How does an antibody grip a surface where acidic side chains lie among aromatic rings and small, mostly nonpolar loop residues? Carboxylates are costly to bury without a polar partner, while the patches around them offer mainly shape and hydrophobic contact. That is the problem posed by this site on a bacterial DnaA N-terminal domain-containing protein, and the binder here is an antibody Fv. All structures and outcomes below are computed, and would need experiments to confirm them.

Target sequence: MSESITLNLPYDLADSEWAKVTAVYESMGDWVPGQAVACWFGPLDSSNFVAASVEPSGLLLEGNVDPLLFRGWVTKLCAKLTLALGREVYDAEV

Starting Fv: VH: EVQLVQSGAEVKKPGSSVKVSCKASGGTFRDSAISWVRQAPGQGLEWMGVIVPRYDAANYAQKFQGRVTITADESTSTAYMELSSLRSEDTAVYYCARASPGVSPFALIYWGQGTLVTVSS VL: NFMLTQPHSVSESPGKTVTISCTRSSGSIGKRFVQWYQQRPGSAPTTVIYENNKRPSGVPDRFSGSIDSSSNSASLTISGLKTEDEADYYCQSYDSLAVVVVFGGGTKLTVL

Computed backbone of the complex, before any changes:
């Protein structure tokens, strides 16, 4: 079952702010090194993974993952990004 | 300020391999994705694969899977593309192209000058 | 998985405006960024538009990009057309999960 959420992070942040985003990505639990895009829980296209990509609508998080795990993990990501960037980060559709 | 300088033209025989280098200057090498794109004579652009040096991770277009190897050396800020089992249809100009940090790794912002690889019998 | 379709050629007079289209065969064009590349004869490609509508440093503002969701297409618009704009133009998009990069077939722009 696929999960997806878009966060309200604009794609035109300054380079210094993108560096903070990358640091947050690597600080999240279950980080998977060695992937072409940011990825957690398992490699891309595995039965259990989350990937992040910067898209026109915001920061897209998508993958195959347990819905309750995904919700809790995204809540943590939003909190970490909010602290790192000094701006409130949340579900862009809410 | 960002520049990509590629190795010189090569003439190869069928069945051999070629390794093209792409030296980057300016910007942060570690965090910028580098793609390889080729163009056969009179043809369009064809994506071969990408590497992100920070992650030491390469992904390849399905057509080239098994024949292409893309690597990066952070100490020299140089990416490499090696294509094996060369055939005449591999005759092309090979380009490296680099994304900026914080930009999609699939946005090819800066381009190398190209390396002509000719495969002839 | 998807194709990007461009007209084979377009032409227009100096000083005028030209638009080159890029239509995505499947999936929404607006869900992934579109890039545009210029390639003059005998030269490497250069990037004129990235992330739908951004210009790299040194690209004049007469180059602009746009997205039309209703036709599932992207457009490159070049105003105040100059003879040095005569080149091949390629659109490009991707699928981030499949790690697939797709170029359009290219459009030859002739400045008459």
């Amino acid at each position: 079952m696929s999960e997806s959420i878009t966060l309200n992070l604009p794609y035109d942040l300054a380079d210094s702010e993108w560096a903070k985003v990358t640091a947050v990505y690597e600080s999240m639990g279950d980080w998977v090194p060695g992937q072409a895009v940011a990825c957690w829980f398992g490699p891309l296209d595995s039965s259990n993974f989350v990937a992040a990509s910067v898209e026109p609508s915001g920061l897209l998080l998508e993958g195959n993952v347990d819905p309750l795990l995904f919700r809790g993990w995204v809540t943590k990501l939003c909190a970490k990004l909010t602290l790192a960037l000094g701006r409130e980060v949340y579900d862009a559709e809410v | 300020e960002v520049q990509l300088v590629q190795s010189g033209a090569e003439v190869k025989k069928p069945g051999s391999s070629v390794k093209v280098s792409c030296k980057a200057s300016g910007g942060t090498f570690r965090d910028s994705a580098i793609s390889w794109v080729r163009q056969a004579p009179g043809q369009g652009l064809e994506w071969m694969g990408v590497i992100v040096p920070r992650y030491d991770a390469a992904n390849y277009a399905q057509k080239f899977q098994g024949r292409v190897t893309i690597t990066a050396d952070e100490s020299t800020s140089t990416a490499y593309m090696e294509l094996s089992s060369l055939r005449s249809e591999d005759t092309a100009v090979y380009y490296c192209a680099r994304a900026s940090p914080g930009v999609s790794p699939f946005a090819l912002i800066y381009w190398g000058q190209g390396t002509l690889v000719t495969v002839s019998s | 998985n998807f194709m990007l379709t461009q007209p084979h050629s377009v032409s227009e007079s100096p000083g005028k405006t030209v638009t080159i289209s890029c239509t995505r065969s499947s999936g929404s064009i607006g869900k992934r960024f579109v890039q545009w590349y210029q390639q003059r004869p005998g030269s490497a490609p250069t990037t004129v538009i990235y992330e739908n509508n951004k210009r790299p440093s040194g690209v004049p503002d007469r180059f602009s990009g746009s997205i039309d969701s209703s036709s599932n297409s992207a457009s490159l618009t070049i105003s105040g057309l100059k003879t040095e704009d005569e080149a091949d133009y390629y659109c490009q998009s991707y699928d981030s999960l499949a790690v697939v990069v797709v170029f359009g077939g290219g459009t030859k722009l002739t400045v008459l």

H: and L: mark the binder's heavy and light chains, and residues without a prefix belong to the target. Numbering runs sequentially along each chain, with no antibody scheme applied.

In the starting model, CDR-H2 lies against target W31 and the G34 to A36 loop, with H:R54 forming a salt bridge to E26. The light chain covers Y11 and the strands that carry E55 and E62.

## Candidate 1: L:N53Q + L:V99I

L:N53Q + L:V99I is predicted to be neutral for binding. In CDR-L2, the longer amide turns a glancing contact with Y11 into a hydrogen bond. In CDR-L3, isoleucine rests on L44 where valine meets A36, and elsewhere H:F106 loses V37. The gains and losses may simply cancel, and the starting design stays.

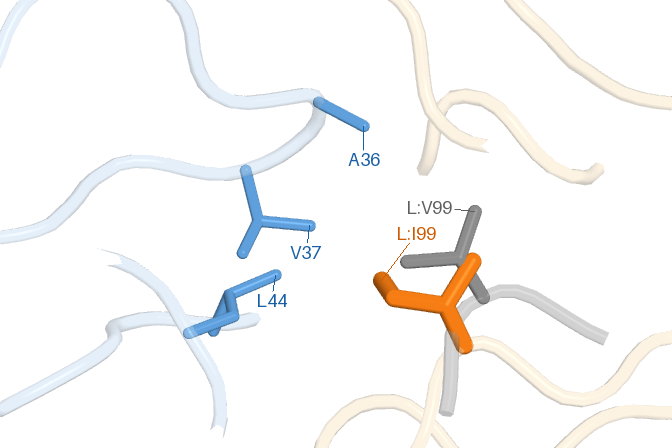
L:V99I near A36, V37 and L44, with the old side chain in gray, the new one in orange and target residues in blue. These views use one predicted model apiece and draw its polar contacts as dashes; the text goes by what most predictions agree on, which may be fewer bonds.

## Candidate 2: L:F33R

Swapped into the starting design, L:F33R severely impairs predicted binding. The CDR-L1 phenylalanine nestles against Y11, V54, E55 and P56. Arginine might look like a natural partner for E55, but this variant cannot be placed reliably, so its contacts are unknown. Losing the ring's packing is the likely cost, and phenylalanine stays.

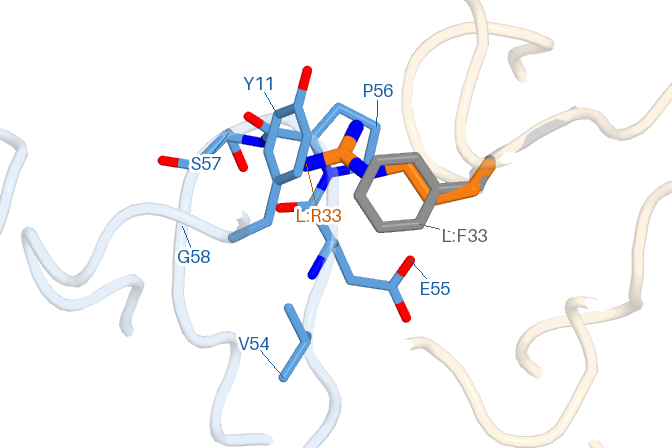
L:F33R laid onto the earlier design's pose, beside target Y11, V54, E55 and P56.

## Candidate 3: L:F33I

L:F33I produces a loss in computed binding, though a smaller one than arginine does. Again there is no trustworthy pose to inspect. A reasonable inference is that hydrophobicity alone is insufficient, because a branched side chain cannot cover Y11 and P56 as a flat ring does. The substitution is dropped.

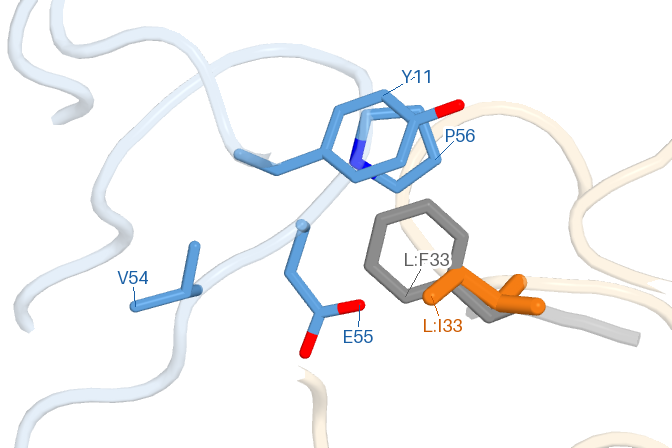
L:F33I with target Y11, V54, E55 and P56.

## Candidate 4: L:L97Y

In the L:L97Y variant, the modelled interaction is preserved. Leucine and tyrosine both lie against F49 and E62, so this CDR-L3 position appears to have room for a ring without rewarding it. Leucine is retained.

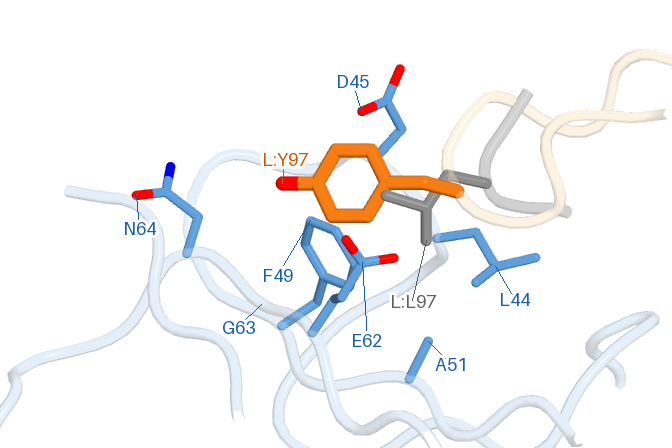
L:L97Y among target residues including L44, F49 and E62.

## Candidate 5: H:Y55R + H:S100Y

The interface after H:Y55R + H:S100Y is predicted to be much more stable. In CDR-H2, tyrosine's packing against W31 and G34 gives way to an arginine that lies along Q35 and A38 and hydrogen bonds to the A36 backbone. H:V52 and H:A57 also pick up A36, and H:R54 reaches T22. In exchange, H:F106 loses V37, L:L97 loses F49 and L:V99 loses A36.

In CDR-H3, neither H:S100 nor H:Y100 holds a consistent target contact in this comparison. That makes it tempting to credit the arginine, but a residue can also act by shaping its loop, and a paired change cannot separate the two. Both are carried forward in the new best design so far.

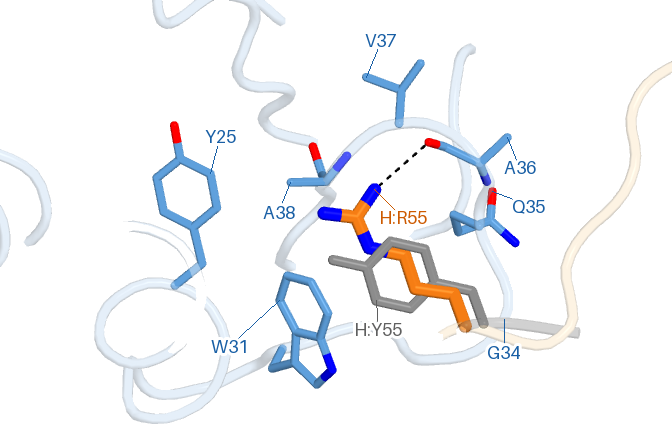
H:Y55R beside target W31 and the G34 to A38 loop.

## Candidate 6: H:G102Y

H:G102Y is favorable for predicted binding and is kept. This CDR-H3 glycine only grazes W18, and the tyrosine only grazes T22, so direct contacts do not explain the gain. Replacing glycine may restrict the loop's flexibility and lower the cost of ordering it against the target helix.

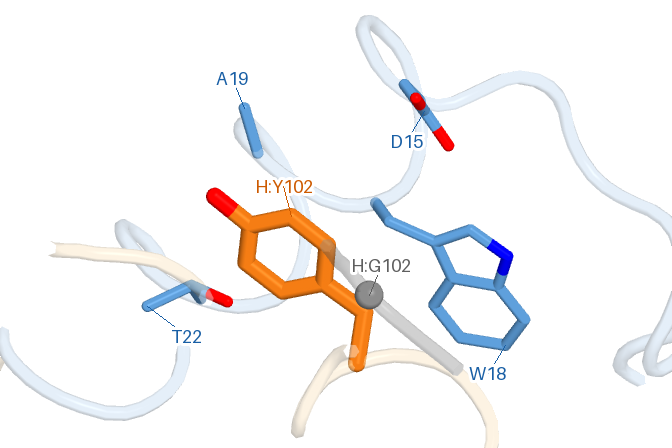
H:G102Y facing target D15, W18, A19 and T22.

## Candidate 7: L:Y94D

Swapped into the best design so far, L:Y94D sharply impairs modelled binding. The CDR-L3 tyrosine both presses against E55 and hydrogen bonds to it, whereas aspartate makes no lasting contact. L:S96 also loses its bond to E55, and L:R32 loses its E55 packing and E62 salt bridge. New contacts with S53 and D15 do not compensate. Replacing a donor with a negative charge near a glutamate probably unsettles the whole polar network, and tyrosine stays.

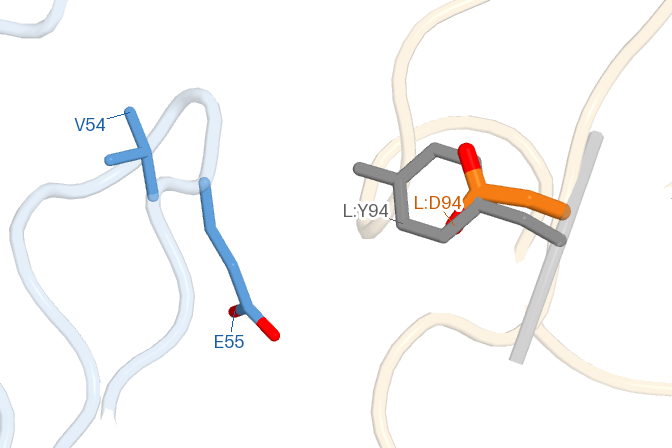
L:Y94D next to target V54 and E55.

## Candidate 8: H:R55Y + H:A57V

Introduced together, H:R55Y + H:A57V produce a large loss in predicted binding. Tyrosine returns to W31 and G34, giving up arginine's backbone hydrogen bond. Valine meets only G34, where alanine fits against G34, Q35 and A36. H:V52 loses A36 and H:R54 loses T22, although contacts appear elsewhere, including a salt bridge from L:K31 to E62. CDR-H2 seems to sit less snugly, but either substitution could be responsible. Neither is kept.

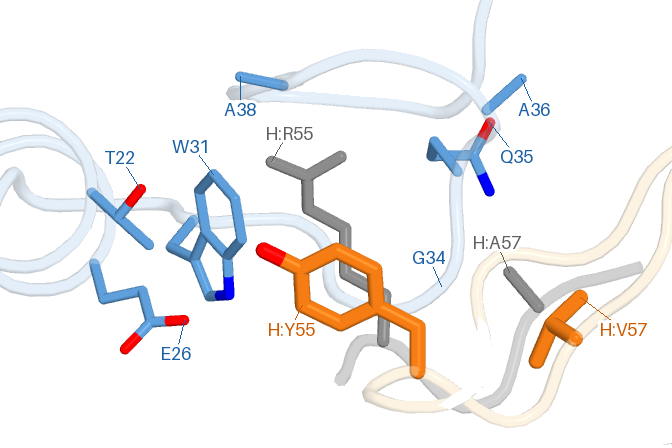
H:R55Y + H:A57V with target W31, G34, Q35, A36 and A38.

## Candidate 9: H:V52Y + L:L97K

In the H:V52Y + L:L97K variant, the computed interaction is greatly weakened. The contacts offer little explanation: H:Y52 still meets A36, and L:K97 keeps E62 while adding F49. Lysine forms no salt bridge with E62, so partly burying its charge may be costly, though the larger ring in CDR-H2 could also matter. The pair is discarded.

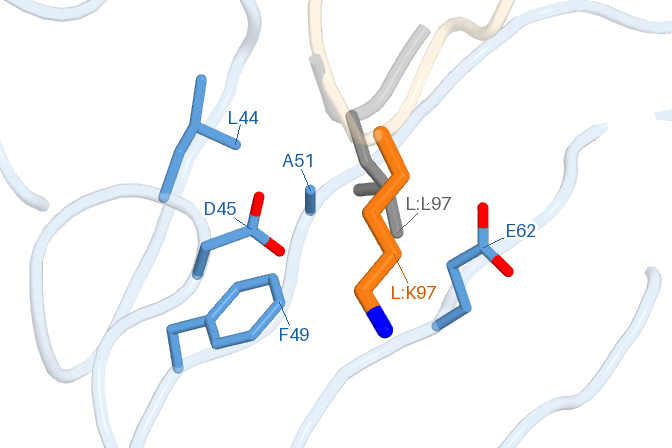
L:L97K near target L44, D45, F49, A51 and E62.

## Candidate 10: H:V103T

The interface after H:V103T is expected to be about as stable as before. Threonine has nearly the shape of valine, and both rest against W18 from CDR-H3. Shape may matter more here than the added hydroxyl. Valine remains.

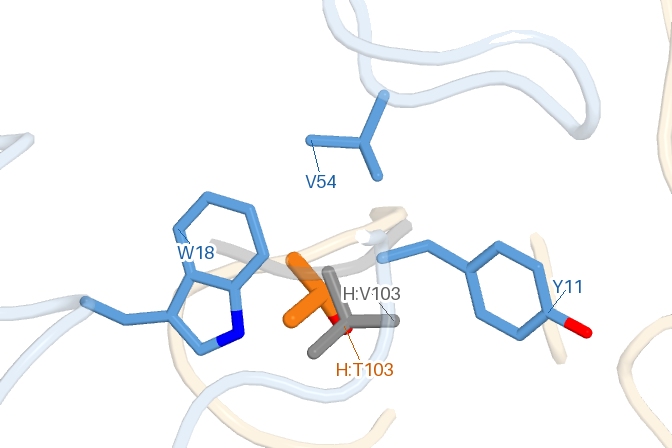
H:V103T with target Y11, W18 and V54.

## Candidate 11: L:F33Y

L:F33Y is neutral for predicted binding. Tyrosine keeps the packing against E55 and P56, although both this position and L:E51 lose touch with Y11. Taken with the arginine and isoleucine results, this suggests that the aromatic ring is the important feature. The design keeps phenylalanine.

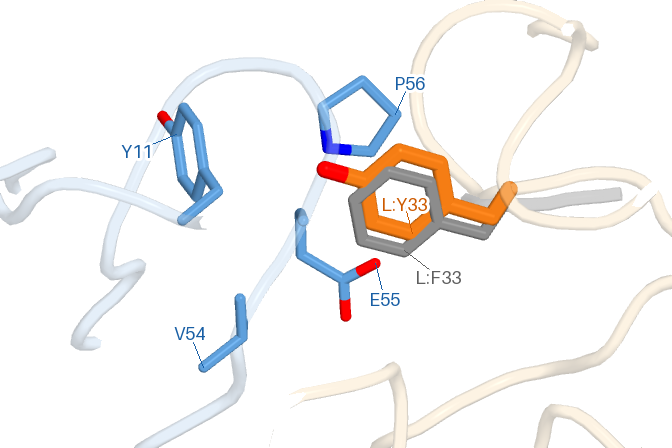
L:F33Y beside target Y11, V54, E55 and P56.

## Candidate 12: L:S96V

Placed in the best design so far, L:S96V boosts modelled binding. The CDR-L3 serine's hydrogen bond to E55 is exchanged for valine's packing against V37 and S53. Nearby, L:K31 gains a salt bridge to E62 and L:R32 a hydrogen bond to S53. Since E55 still has L:R32 and L:Y94 as partners, nonpolar contact is probably worth more here than another donor. Valine is carried forward.

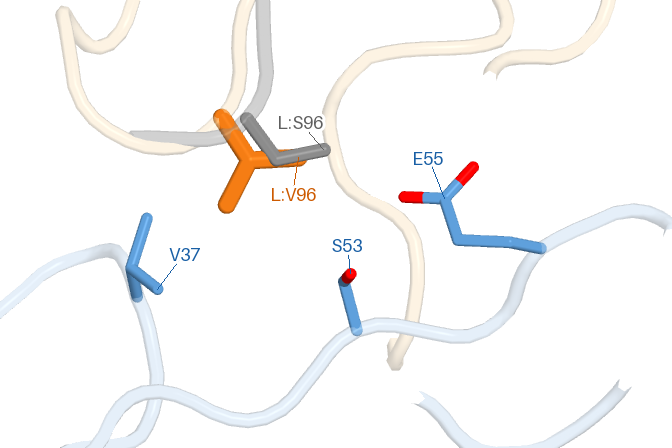
L:S96V with target V37, S53 and E55.

## Candidate 13: H:Y102L

H:Y102L produces no net change in predicted binding. Leucine brushes T22 as lightly as tyrosine does, while H:V103 gains a backbone-to-backbone hydrogen bond with V54. This fits the idea that the earlier gain comes from replacing glycine, with no particular need for a ring. Tyrosine stays.

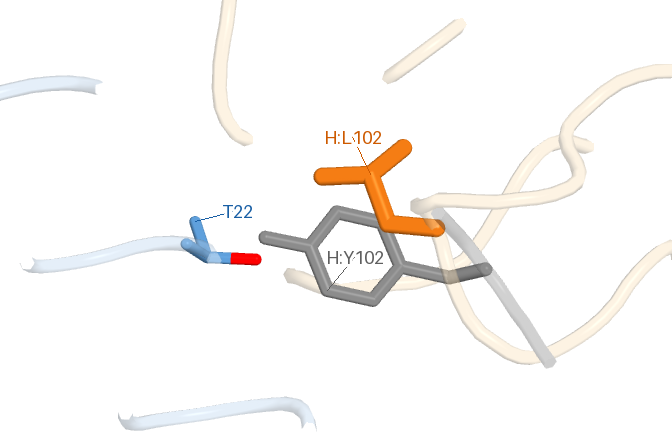
H:Y102L near target T22.

## Candidate 14: H:R55Y

With H:R55Y alone, the computed interaction is preserved. Arginine's contacts with Q35, A36 and A38 are replaced by packing against W31 and G34 and a hydrogen bond to E26. H:Y102 also reaches D15 and A19.

Arginine is retained, but appears dispensable. That points toward H:S100Y for the gain in candidate 5 and H:A57V for the loss in candidate 8, with the caveat that the surrounding sequence differs.

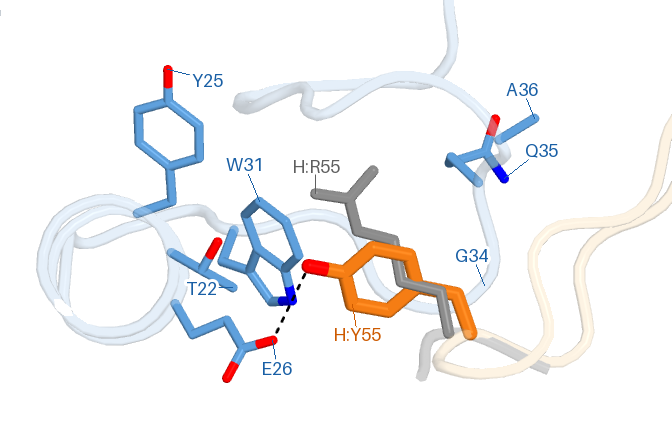
H:R55Y among target E26, W31, G34, Q35 and A36.

## Candidate 15: H:A57L

The interface after H:A57L is predicted to be less stable. Alanine sits against Q35 and A36, while leucine reaches only G34, just as valine does in candidate 8. A larger side chain probably prevents close approach to this target loop, and alanine stays.

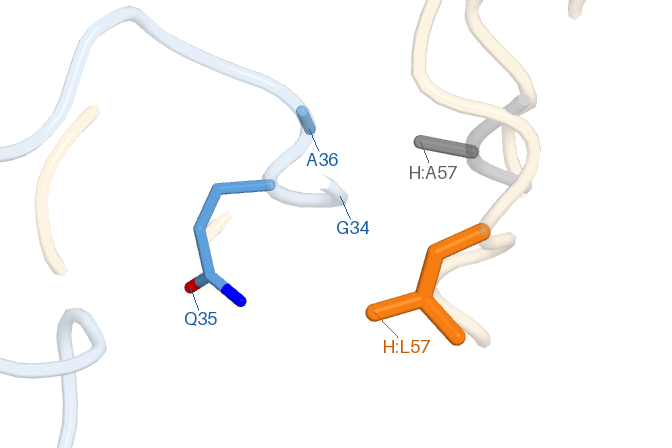
H:A57L against target G34, Q35 and A36.

## Candidate 16: H:V52W

H:V52W is computed to be neutral for binding and is not adopted. Tryptophan only skims A36, where valine packs against it. H:R55 trades its Q35 and A36 contacts for a backbone hydrogen bond with G34, and CDR-H3 gains contacts with D15 and A19. Tolerance of so large a ring shifts suspicion in candidate 9 toward L:L97K, without proving it responsible.

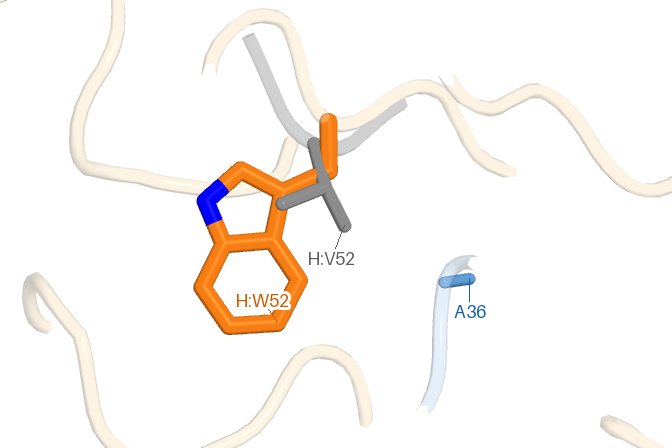
H:V52W beside target A36.

## Candidate 17: L:R32K

Swapping in L:R32K does not appreciably alter predicted binding. Lysine keeps the packing and salt bridge with E55 but lacks arginine's links to S53 and E62, and L:K31 loses its E62 bridge too. A positive charge at E55 therefore seems sufficient at this CDR-L1 position. Arginine remains.

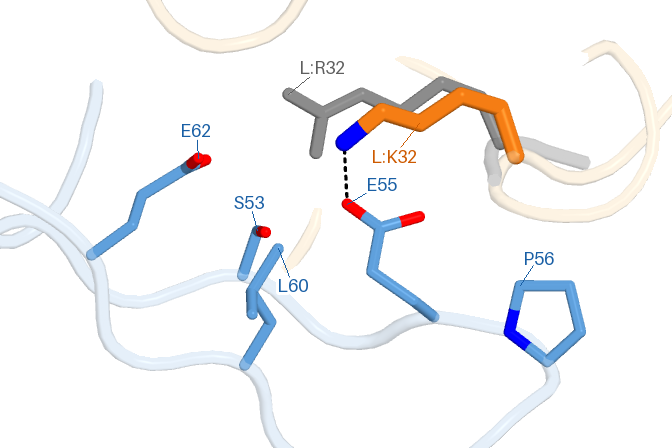
L:R32K with target S53, E55, P56, L60 and E62.

## What this target wants

The best design overall carries H:Y55R + H:S100Y + H:G102Y + L:S96V. It is predicted to bind far better than the starting Fv, and its interface is modelled with confidence.

Final Fv: VH: EVQLVQSGAEVKKPGSSVKVSCKASGGTFRDSAISWVRQAPGQGLEWMGVIVPRRDAANYAQKFQGRVTITADESTSTAYMELSSLRSEDTAVYYCARAYPYVSPFALIYWGQGTLVTVSS VL: NFMLTQPHSVSESPGKTVTISCTRSSGSIGKRFVQWYQQRPGSAPTTVIYENNKRPSGVPDRFSGSIDSSSNSASLTISGLKTEDEADYYCQSYDVLAVVVVFGGGTKLTVL

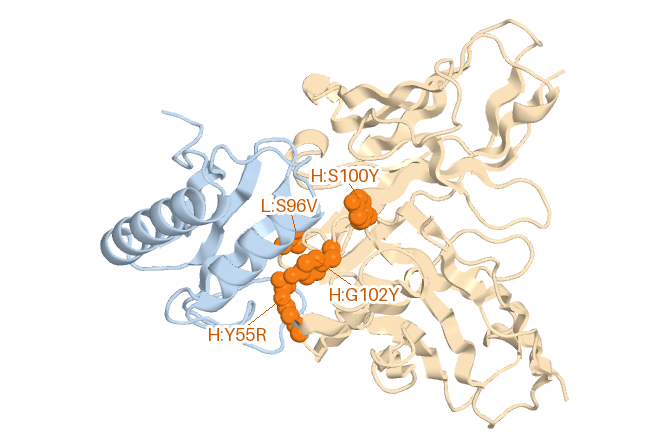
The whole final complex, with the target in pale blue, the binder in pale orange and the substituted side chains as orange spheres.

Around target E55, the predictions favor an aromatic ring at L:F33, where tyrosine also serves, and the hydrogen-bonding tyrosine at L:Y94. Arginine or lysine can supply the salt bridge at L:R32. With those partners present, a compact nonpolar L:V96 against V37 and S53 is preferred to serine, while leucine or tyrosine suits L:L97 beside F49.

Along the G34 to A38 loop, they favor a small side chain at H:A57. Its neighbors are more forgiving, with arginine or tyrosine accepted at H:R55 and valine or tryptophan at H:V52. H:R54 pairs with E26, though no candidate tests its importance.

In CDR-H3, they favor tyrosine or leucine over glycine at H:Y102, and accept valine or threonine at H:V103 against W18. H:Y100 packs against D15 and hydrogen bonds to it in the final model, so it is worth keeping even though its contribution is never isolated.

The changes to avoid, on these predictions, are removing the ring at L:F33, putting an acid at L:Y94, enlarging H:A57 and combining H:V52Y with L:L97K. Acidic as this site is, added positive charge is no dependable route to better predicted binding, especially where it displaces a hydrophobic side chain that already fits.